User: The target is a STAS domain protein from Methanoregulaceae, possibly one domain of a longer chain, and the binder is an antibody Fv. Residues are numbered sequentially along each chain.
Target: MELQCENRGEIRVVRVSGRIDSSNADEFSRDIRRVITGGSRQLLLDFAGVPYINSAGLRAVLVAAKSLKMPGDRCVICGLSPEVKEIFELAGFMNILRTYPSVDDAITHW
Starting Fv, heavy then light chain: VH: QVQLVQSGAEVRKPGASTKVSCKASGYTFTSYTMHWVRQAPGQGLEWMGIIFPLIGEATYAQKLQGRVTMTRDTSTSTVYMELSSLRSEDTAVYYCARQLSRNTRGLLPLAYWGQGTLVTVSS VL: QSVLTQPSSVSGTPGQRVTISCSGSSSNIGRNGVNWYQQLPGTAPKLLIYGNNNRPSGVPDRFSGSKSGTSASLAISGLQSEDEADYYCAAADNNGNTGVFGGGTKLTVL

Predicted structure:
């Protein structure tokens, strides 16, 4: 599992690649937290390279979303595969997270 | 048929705690979020927080942060809301409510509600 | 003192069309879907409208919702005596992780 970051204007885009499972969920959580504590308040998580996520990874995503709680903060997800999208739905994450098919779609509707 | 059945009315003194239960049936318990909403007598609705039963995490309204805890027991399909350091202002009917559907966007489309639990805080 | 502002009361006669307004901000109504609830005396709230203008199954089409900018409106056409109730608007706030309700509107059918 690997993170690559870039900026699209004020939006920090975090491209996530690889499986998120028990072997790396703590690392994933720490890495996302560093992006947020580094001052990024407009966060786009690109999951196009993520074929699988477990409950520990889901917890890390929720913790990230919870930390962006100020007016104007945003945490948006894009690129969910059908399988990972179903996991997000089963966890109830559609209640709290806005999702789009791609980076460009998410930025267009920002 | 979705059903949410809450525990009975309670009377508490200021400074005590209350723990209200909400037993769910008629659906896959871990696949849907559960919210708590309260209503003081003669007042409007106030959102308290949301629990994600699959992972056991919860998020709370900021004004209640530090006094409220939401938990669940997947073996009994039950969620709990505990409110500590009770004040007279906490006198209210407490509702559990489930999201409309797994893929409906937004925090507050709540289609299924428990019957409500009156918690009275009086000295 | 509610984050979302509603009139305290509205009234109408049977057959009329009434509207209930809900005013918010860019952090709630401006970027999140608006939901409406009906509460009959002594009962739990009932979802009438979600995502600005969608009706759940079983809600009559004389109930409709709309949104413009940071304001929303519930319209009830063909007003009936059983519509006498309290009505609440609701939306997510901040990054979609906080729920807010309007103060409620008492509808009286004359």
Where does the binder sit?

Advisor: On two target helices and the loops beside them. One helix offers S55, L58, R59, L62, V63, A65 and K66; the other runs from E89 to I96. Loop residues 68–73 and 97–98 flank them, with R74 on a strand. The surface is greasy in the middle (L62, F93, I96) and positively charged around it (R59, K66, R74, R98). In the starting model, H:F52 packs on target L62, G92, F93 and I96, while H:E57 forms salt bridges with R59 and K66. The structures and every outcome below come from computed interface scores; nothing was measured in a laboratory.

User: If you have time, could you check for me whether H:I50V/H:L54D/H:T59A, all in CDR-H2, gives the target a stronger partner than the parent?

Advisor: No, a far weaker one is predicted, so the parent stays. In the parent, H:I50 packs on target N95, H:L54 on A91 and H:T59 on K66. The variant has no reliable modelled pose, so its new contacts are unknown. One plausible factor is H:L54D, which puts a charge where a greasy side chain met an alanine.

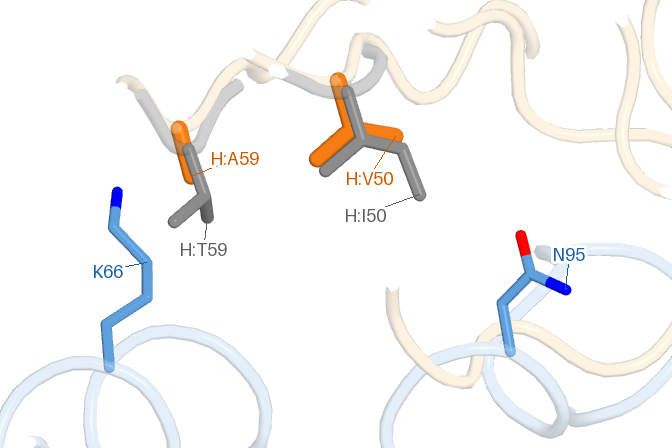
H:T59A and H:I50V near target K66 and N95, with the old side chains gray, the new ones orange and the target blue. Dashes in these pictures mark polar contacts in a single prediction; a bond that most other predictions lack is treated as absent in the text.

User: What happens to binding of the target when the binder carries H:F52I/H:I55P in CDR-H2 and H:N103A in CDR-H3?

Advisor: Binding probably deteriorates, by a large margin, and the parent is kept. H:F52 fills the greasy patch, H:I55 packs on target S55 and F93 while its backbone hydrogen-bonds to R59, and H:N103 only grazes E89. Again the model can't place the variant dependably. Proline has no backbone NH to offer and isoleucine lacks phenylalanine's ring, so either change could hurt.

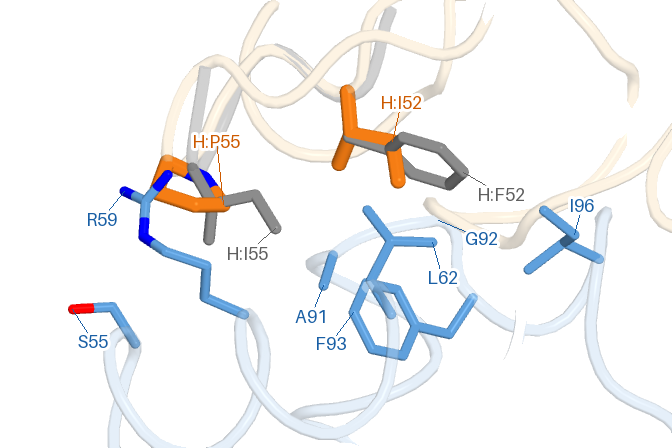
H:F52I and H:I55P beside target S55, R59, L62, A91, G92, F93 and I96.

User: Does H:H35N/H:F52Y/L:S27H, in CDR-H1, CDR-H2 and CDR-L1, strengthen how the binder holds onto the target?

Advisor: No, predicted binding gets much weaker, and the parent stands. H:H35 loses its hydrogen bond to target N95 when it becomes asparagine. H:Y52 still packs on L62, F93 and I96 but no longer on G92. L:H27 gains packing on P71, where serine had no steady contact. The lost hydrogen bond and the extra polar group in a greasy patch may both matter; the trial can't separate them.

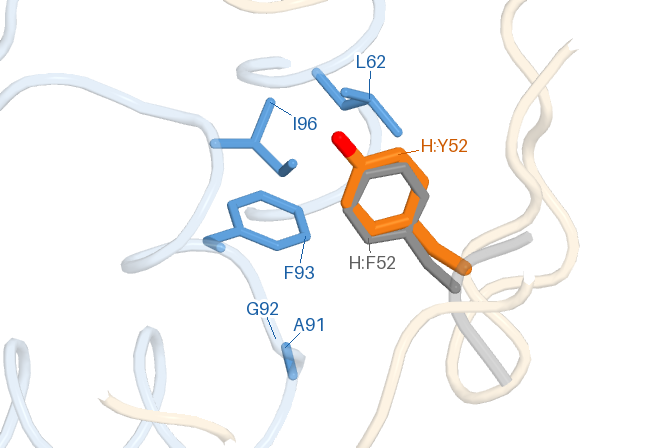
H:F52Y beside target L62, A91, G92, F93 and I96.

User: Does H:R105F/H:L107I/L:T98S, two mutations in CDR-H3 and one in CDR-L3, leave the binding affinity of the binder intact?

Advisor: No, predicted affinity actually increases, and this variant becomes the parent. H:R105 had little contact with target M94 and R98; H:F105 packs on N95, I96, L97 and R98. H:I107 packs on I96, though the backbone hydrogen bonding of H:L107 with N95 is gone. L:98 has no steady contact either way. Swapping a positive charge near R98 for a greasy ring probably helps, but the three mutations came together.

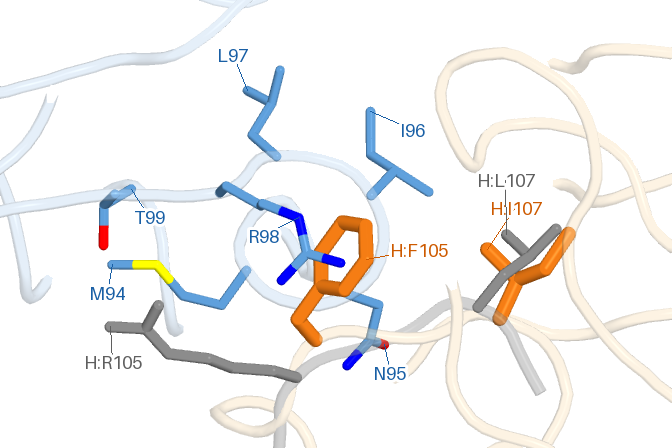
H:R105F and H:L107I beside target M94, N95, I96, L97, R98 and T99.

User: True or false: H:I55V/H:I107R/L:R31Y, in CDR-H2, CDR-H3 and CDR-L1, strengthens binding to the target.

Advisor: False; binding is predicted to get weaker, and the parent remains. H:V55 keeps the backbone hydrogen bond to target R59 but loses the packing on S55 and F93. H:R107 hardly meets N95, where isoleucine packed on I96. L:Y31 does gain packing on R74 and R98. The likely cost is greasy contact given up at the two heavy-chain positions.

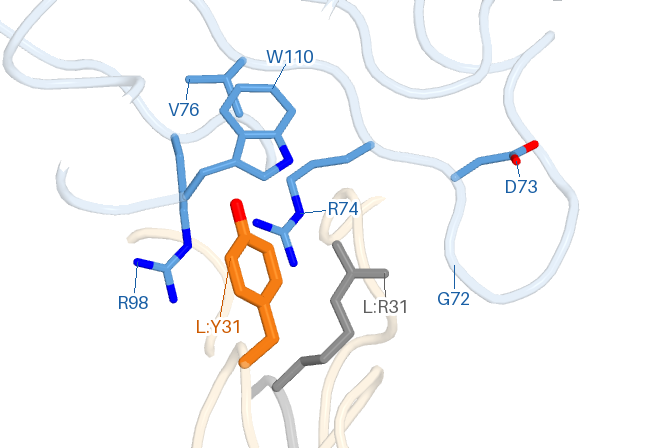
L:R31Y beside target G72, D73, R74, V76, R98 and W110.

User: If you have time, could you check for me whether H:T104E/H:F105P/H:I107L, all in CDR-H3, gives a stronger partner than the parent?

Advisor: No, a far weaker one is predicted, and the parent holds. H:E104 keeps the backbone hydrogen bond to target N95. H:P105, however, has no steady contact where phenylalanine packed on four residues, and H:L107 only skims N95 and I96. Losing the aromatic ring is the likeliest reason, though the leucine may contribute.

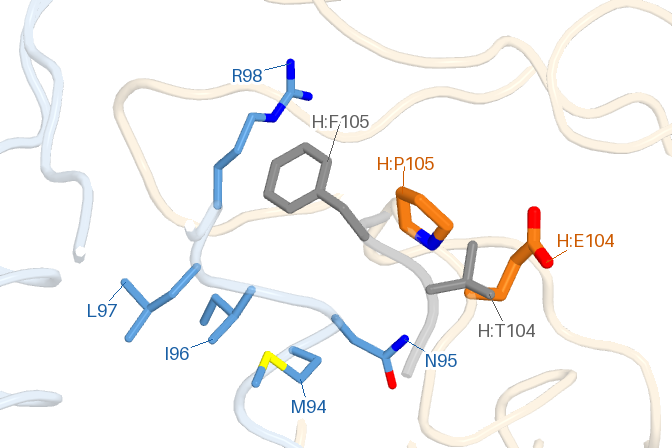
H:F105P and H:T104E beside target M94, N95, I96, L97 and R98.

User: What happens to binding when the binder carries H:T104E in CDR-H3, L:S27I in CDR-L1 and L:N97L in CDR-L3?

Advisor: Binding probably improves, and this variant is the new parent. H:E104 again keeps its backbone hydrogen bond to target N95. L:I27 packs on P71, which serine didn't reach. L:N97 had a side-chain hydrogen bond to the backbone of A65; L:L97 trades it for packing on A65, K66 and I96. The added greasy contact on the light chain probably helps, with the shares unknown.

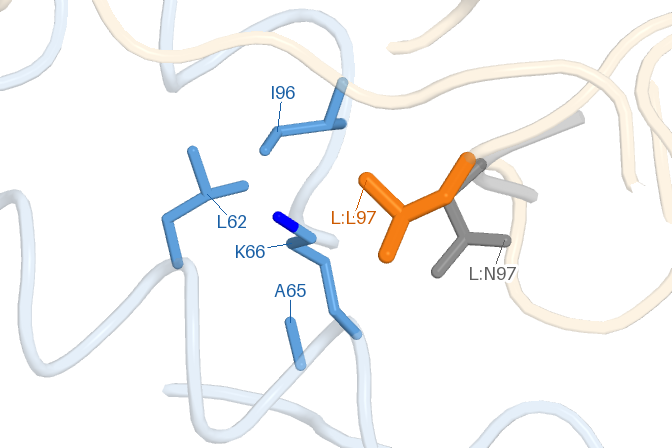
L:N97L beside target L62, A65, K66 and I96.

User: Does H:F52R/H:R102Q/L:L97Y, in CDR-H2, CDR-H3 and CDR-L3, strengthen the binder's hold?

Advisor: No, predicted binding gets much weaker, and the parent is unchanged. H:F52 and L:L97 both pack on greasy target residues, while H:R102 makes only light contact around E89 to N95. No trustworthy pose is available for the variant. An arginine at H:52 would bring charge to the patch of L62, F93 and I96, a plausible cause.

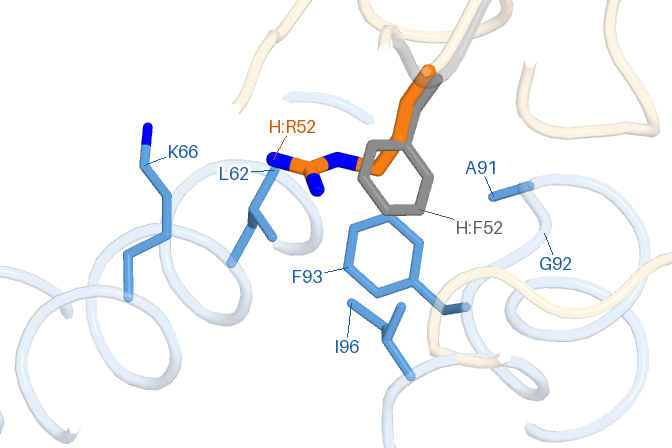
H:F52R beside target L62, K66, A91, G92, F93 and I96.

User: Does H:A58S/H:T59R/H:G106A, two in CDR-H2 and one in CDR-H3, leave the binding affinity intact?

Advisor: No, predicted affinity drops sharply, and the parent stays. Yet the contacts look much the same: H:S58 and H:A106 keep their backbone hydrogen bonds to target K66 and N95, and H:R59 packs on K66 more than threonine did. H:F105 does lose its packing on N95. Two positive charges meeting at K66 may be unfavorable, but the contacts don't account for so large a drop.

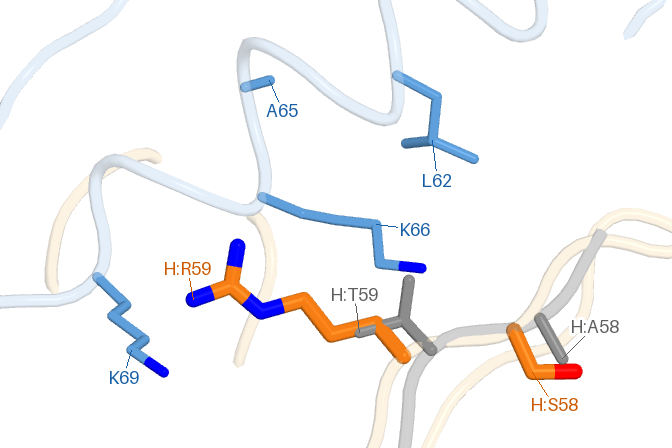
H:T59R and H:A58S beside target L62, A65, K66 and K69.

User: True or false: H:F105R/L:I27S/L:N95S, in CDR-H3, CDR-L1 and CDR-L3, strengthens binding.

Advisor: False; binding is predicted to get much weaker, so the parent remains. H:R105 loses the packing of phenylalanine and sits near target R98, a like charge. L:S27 still touches P71. L:S95 packs on K69 but gives up the side-chain hydrogen bonds that asparagine made to the backbone of A65 and L68. The charge clash is a likely contributor, not an isolated one.

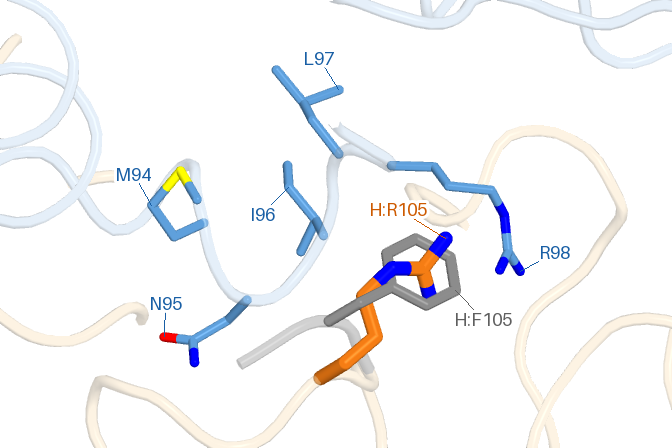
H:F105R beside target M94, N95, I96, L97 and R98.

User: If you have time, could you check for me whether H:E57F in CDR-H2, H:P109I in CDR-H3 and L:N32D in CDR-L1 together give a stronger partner?

Advisor: Yes, a stronger partner is predicted, and it becomes the parent. H:E57 gives up its salt bridge with target R59, and H:F57 packs on L62 and V63. L:N32 barely met R98, whereas L:D32 forms a salt bridge with it. H:109 has no steady contact before or after. Greasy contact at one site and opposite charges at the other probably both help.

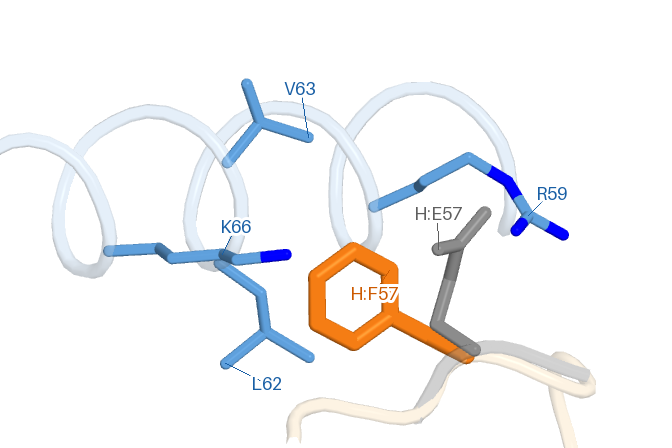
H:E57F beside target R59, L62, V63 and K66.

User: What happens to binding when the binder carries H:S31W in CDR-H1 and H:N103Y/H:I107F in CDR-H3?

Advisor: Binding probably stays level, so the parent is kept. H:S31 loses its side-chain hydrogen bond to the backbone of target L90, but H:W31 packs on that residue. H:Y103 packs on E89, which asparagine only brushed, and H:F107 still packs on I96. The gains and the loss may roughly cancel.

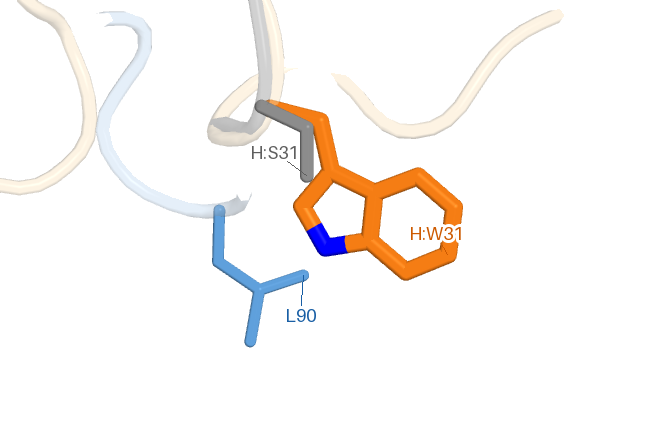
H:S31W beside target L90.

User: Does H:F105R/H:I107L/L:N95S, in CDR-H3 and CDR-L3, strengthen binding?

Advisor: No, predicted binding gets weaker, and the parent stays. H:R105 packs on target N95 and R98 but loses I96 and L97, and its charge matches that of R98. H:L107 only skims I96. L:S95 loses asparagine's side-chain hydrogen bonds to the backbone of A65 and L68. Any of these could contribute.

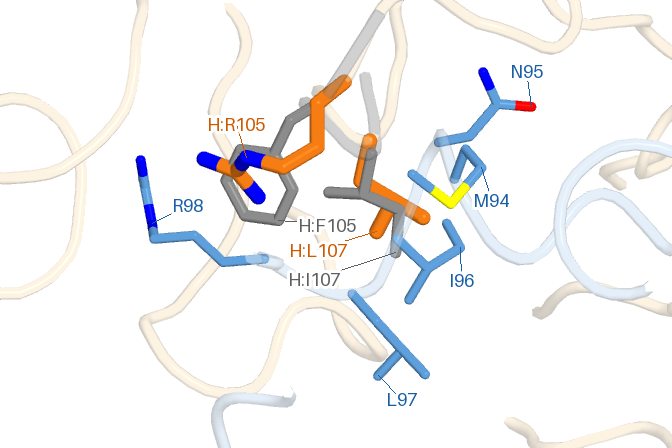
H:F105R and H:I107L beside target M94, N95, I96, L97 and R98.

User: Does H:I55G/H:A58H in CDR-H2 with H:G106D in CDR-H3 leave affinity intact?

Advisor: No, predicted affinity drops sharply, and the parent holds. H:I55 packs on target S55, L58, R59 and F93, and glycine has no side chain to replace that. H:A58 barely meets K66, and H:G106 shares backbone hydrogen bonding with N95. With no dependable pose, the loss can't be assigned to one mutation.

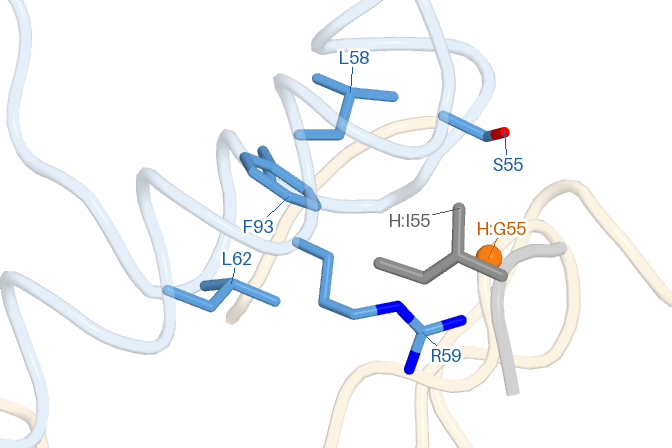
H:I55G beside target S55, L58, R59, L62 and F93.

User: Which design is best overall?

Advisor: The parent carrying H:E57F/H:P109I/L:N32D on top of the earlier accepted mutations. It is predicted to bind far better than the start, with a confident modelled interface.
Best design, heavy then light chain: VH: QVQLVQSGAEVRKPGASTKVSCKASGYTFTSYTMHWVRQAPGQGLEWMGIIFPLIGFATYAQKLQGRVTMTRDTSTSTVYMELSSLRSEDTAVYYCARQLSRNEFGILILAYWGQGTLVTVSS VL: QSVLTQPSSVSGTPGQRVTISCSGSSINIGRDGVNWYQQLPGTAPKLLIYGNNNRPSGVPDRFSGSKSGTSASLAISGLQSEDEADYYCAAADNNGLSGVFGGGTKLTVL

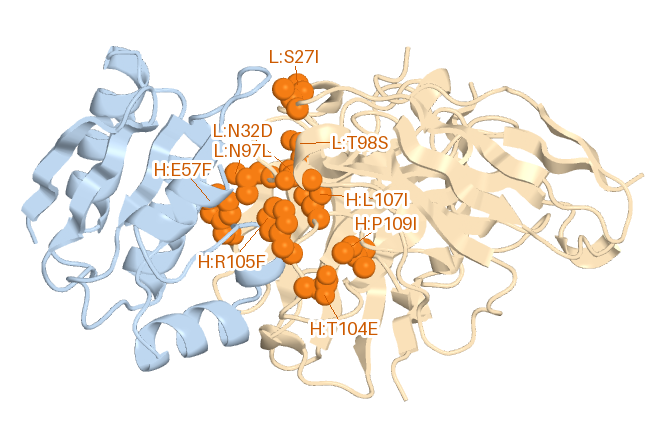
The whole complex, with the target pale blue, the binder pale orange and the side chains that differ from the start as orange spheres.

User: So what does this target want from a binder?

Advisor: The predictions favor greasy side chains over the middle of the site. H:F52 covers target L62, F93 and I96, and every trial that replaced it did far worse, always alongside other mutations. H:I55 looks similar: valine, proline and glycine all appeared in losing sets. At H:105, phenylalanine is favored over arginine or proline. H:107 suits isoleucine, and phenylalanine appears tolerated. H:F57, L:I27 and L:L97 add greasy contact around the edge.

Charge and polarity matter at the rim. L:D32 pairs with R98, and L:N95 reaches the backbone of A65 and L68; both trials with serine there lost. The predictions advise against adding positive charge near R98 or K66, and against polar or charged groups in the greasy center. Since mutations were always tried in groups, these are leanings, not proven single effects.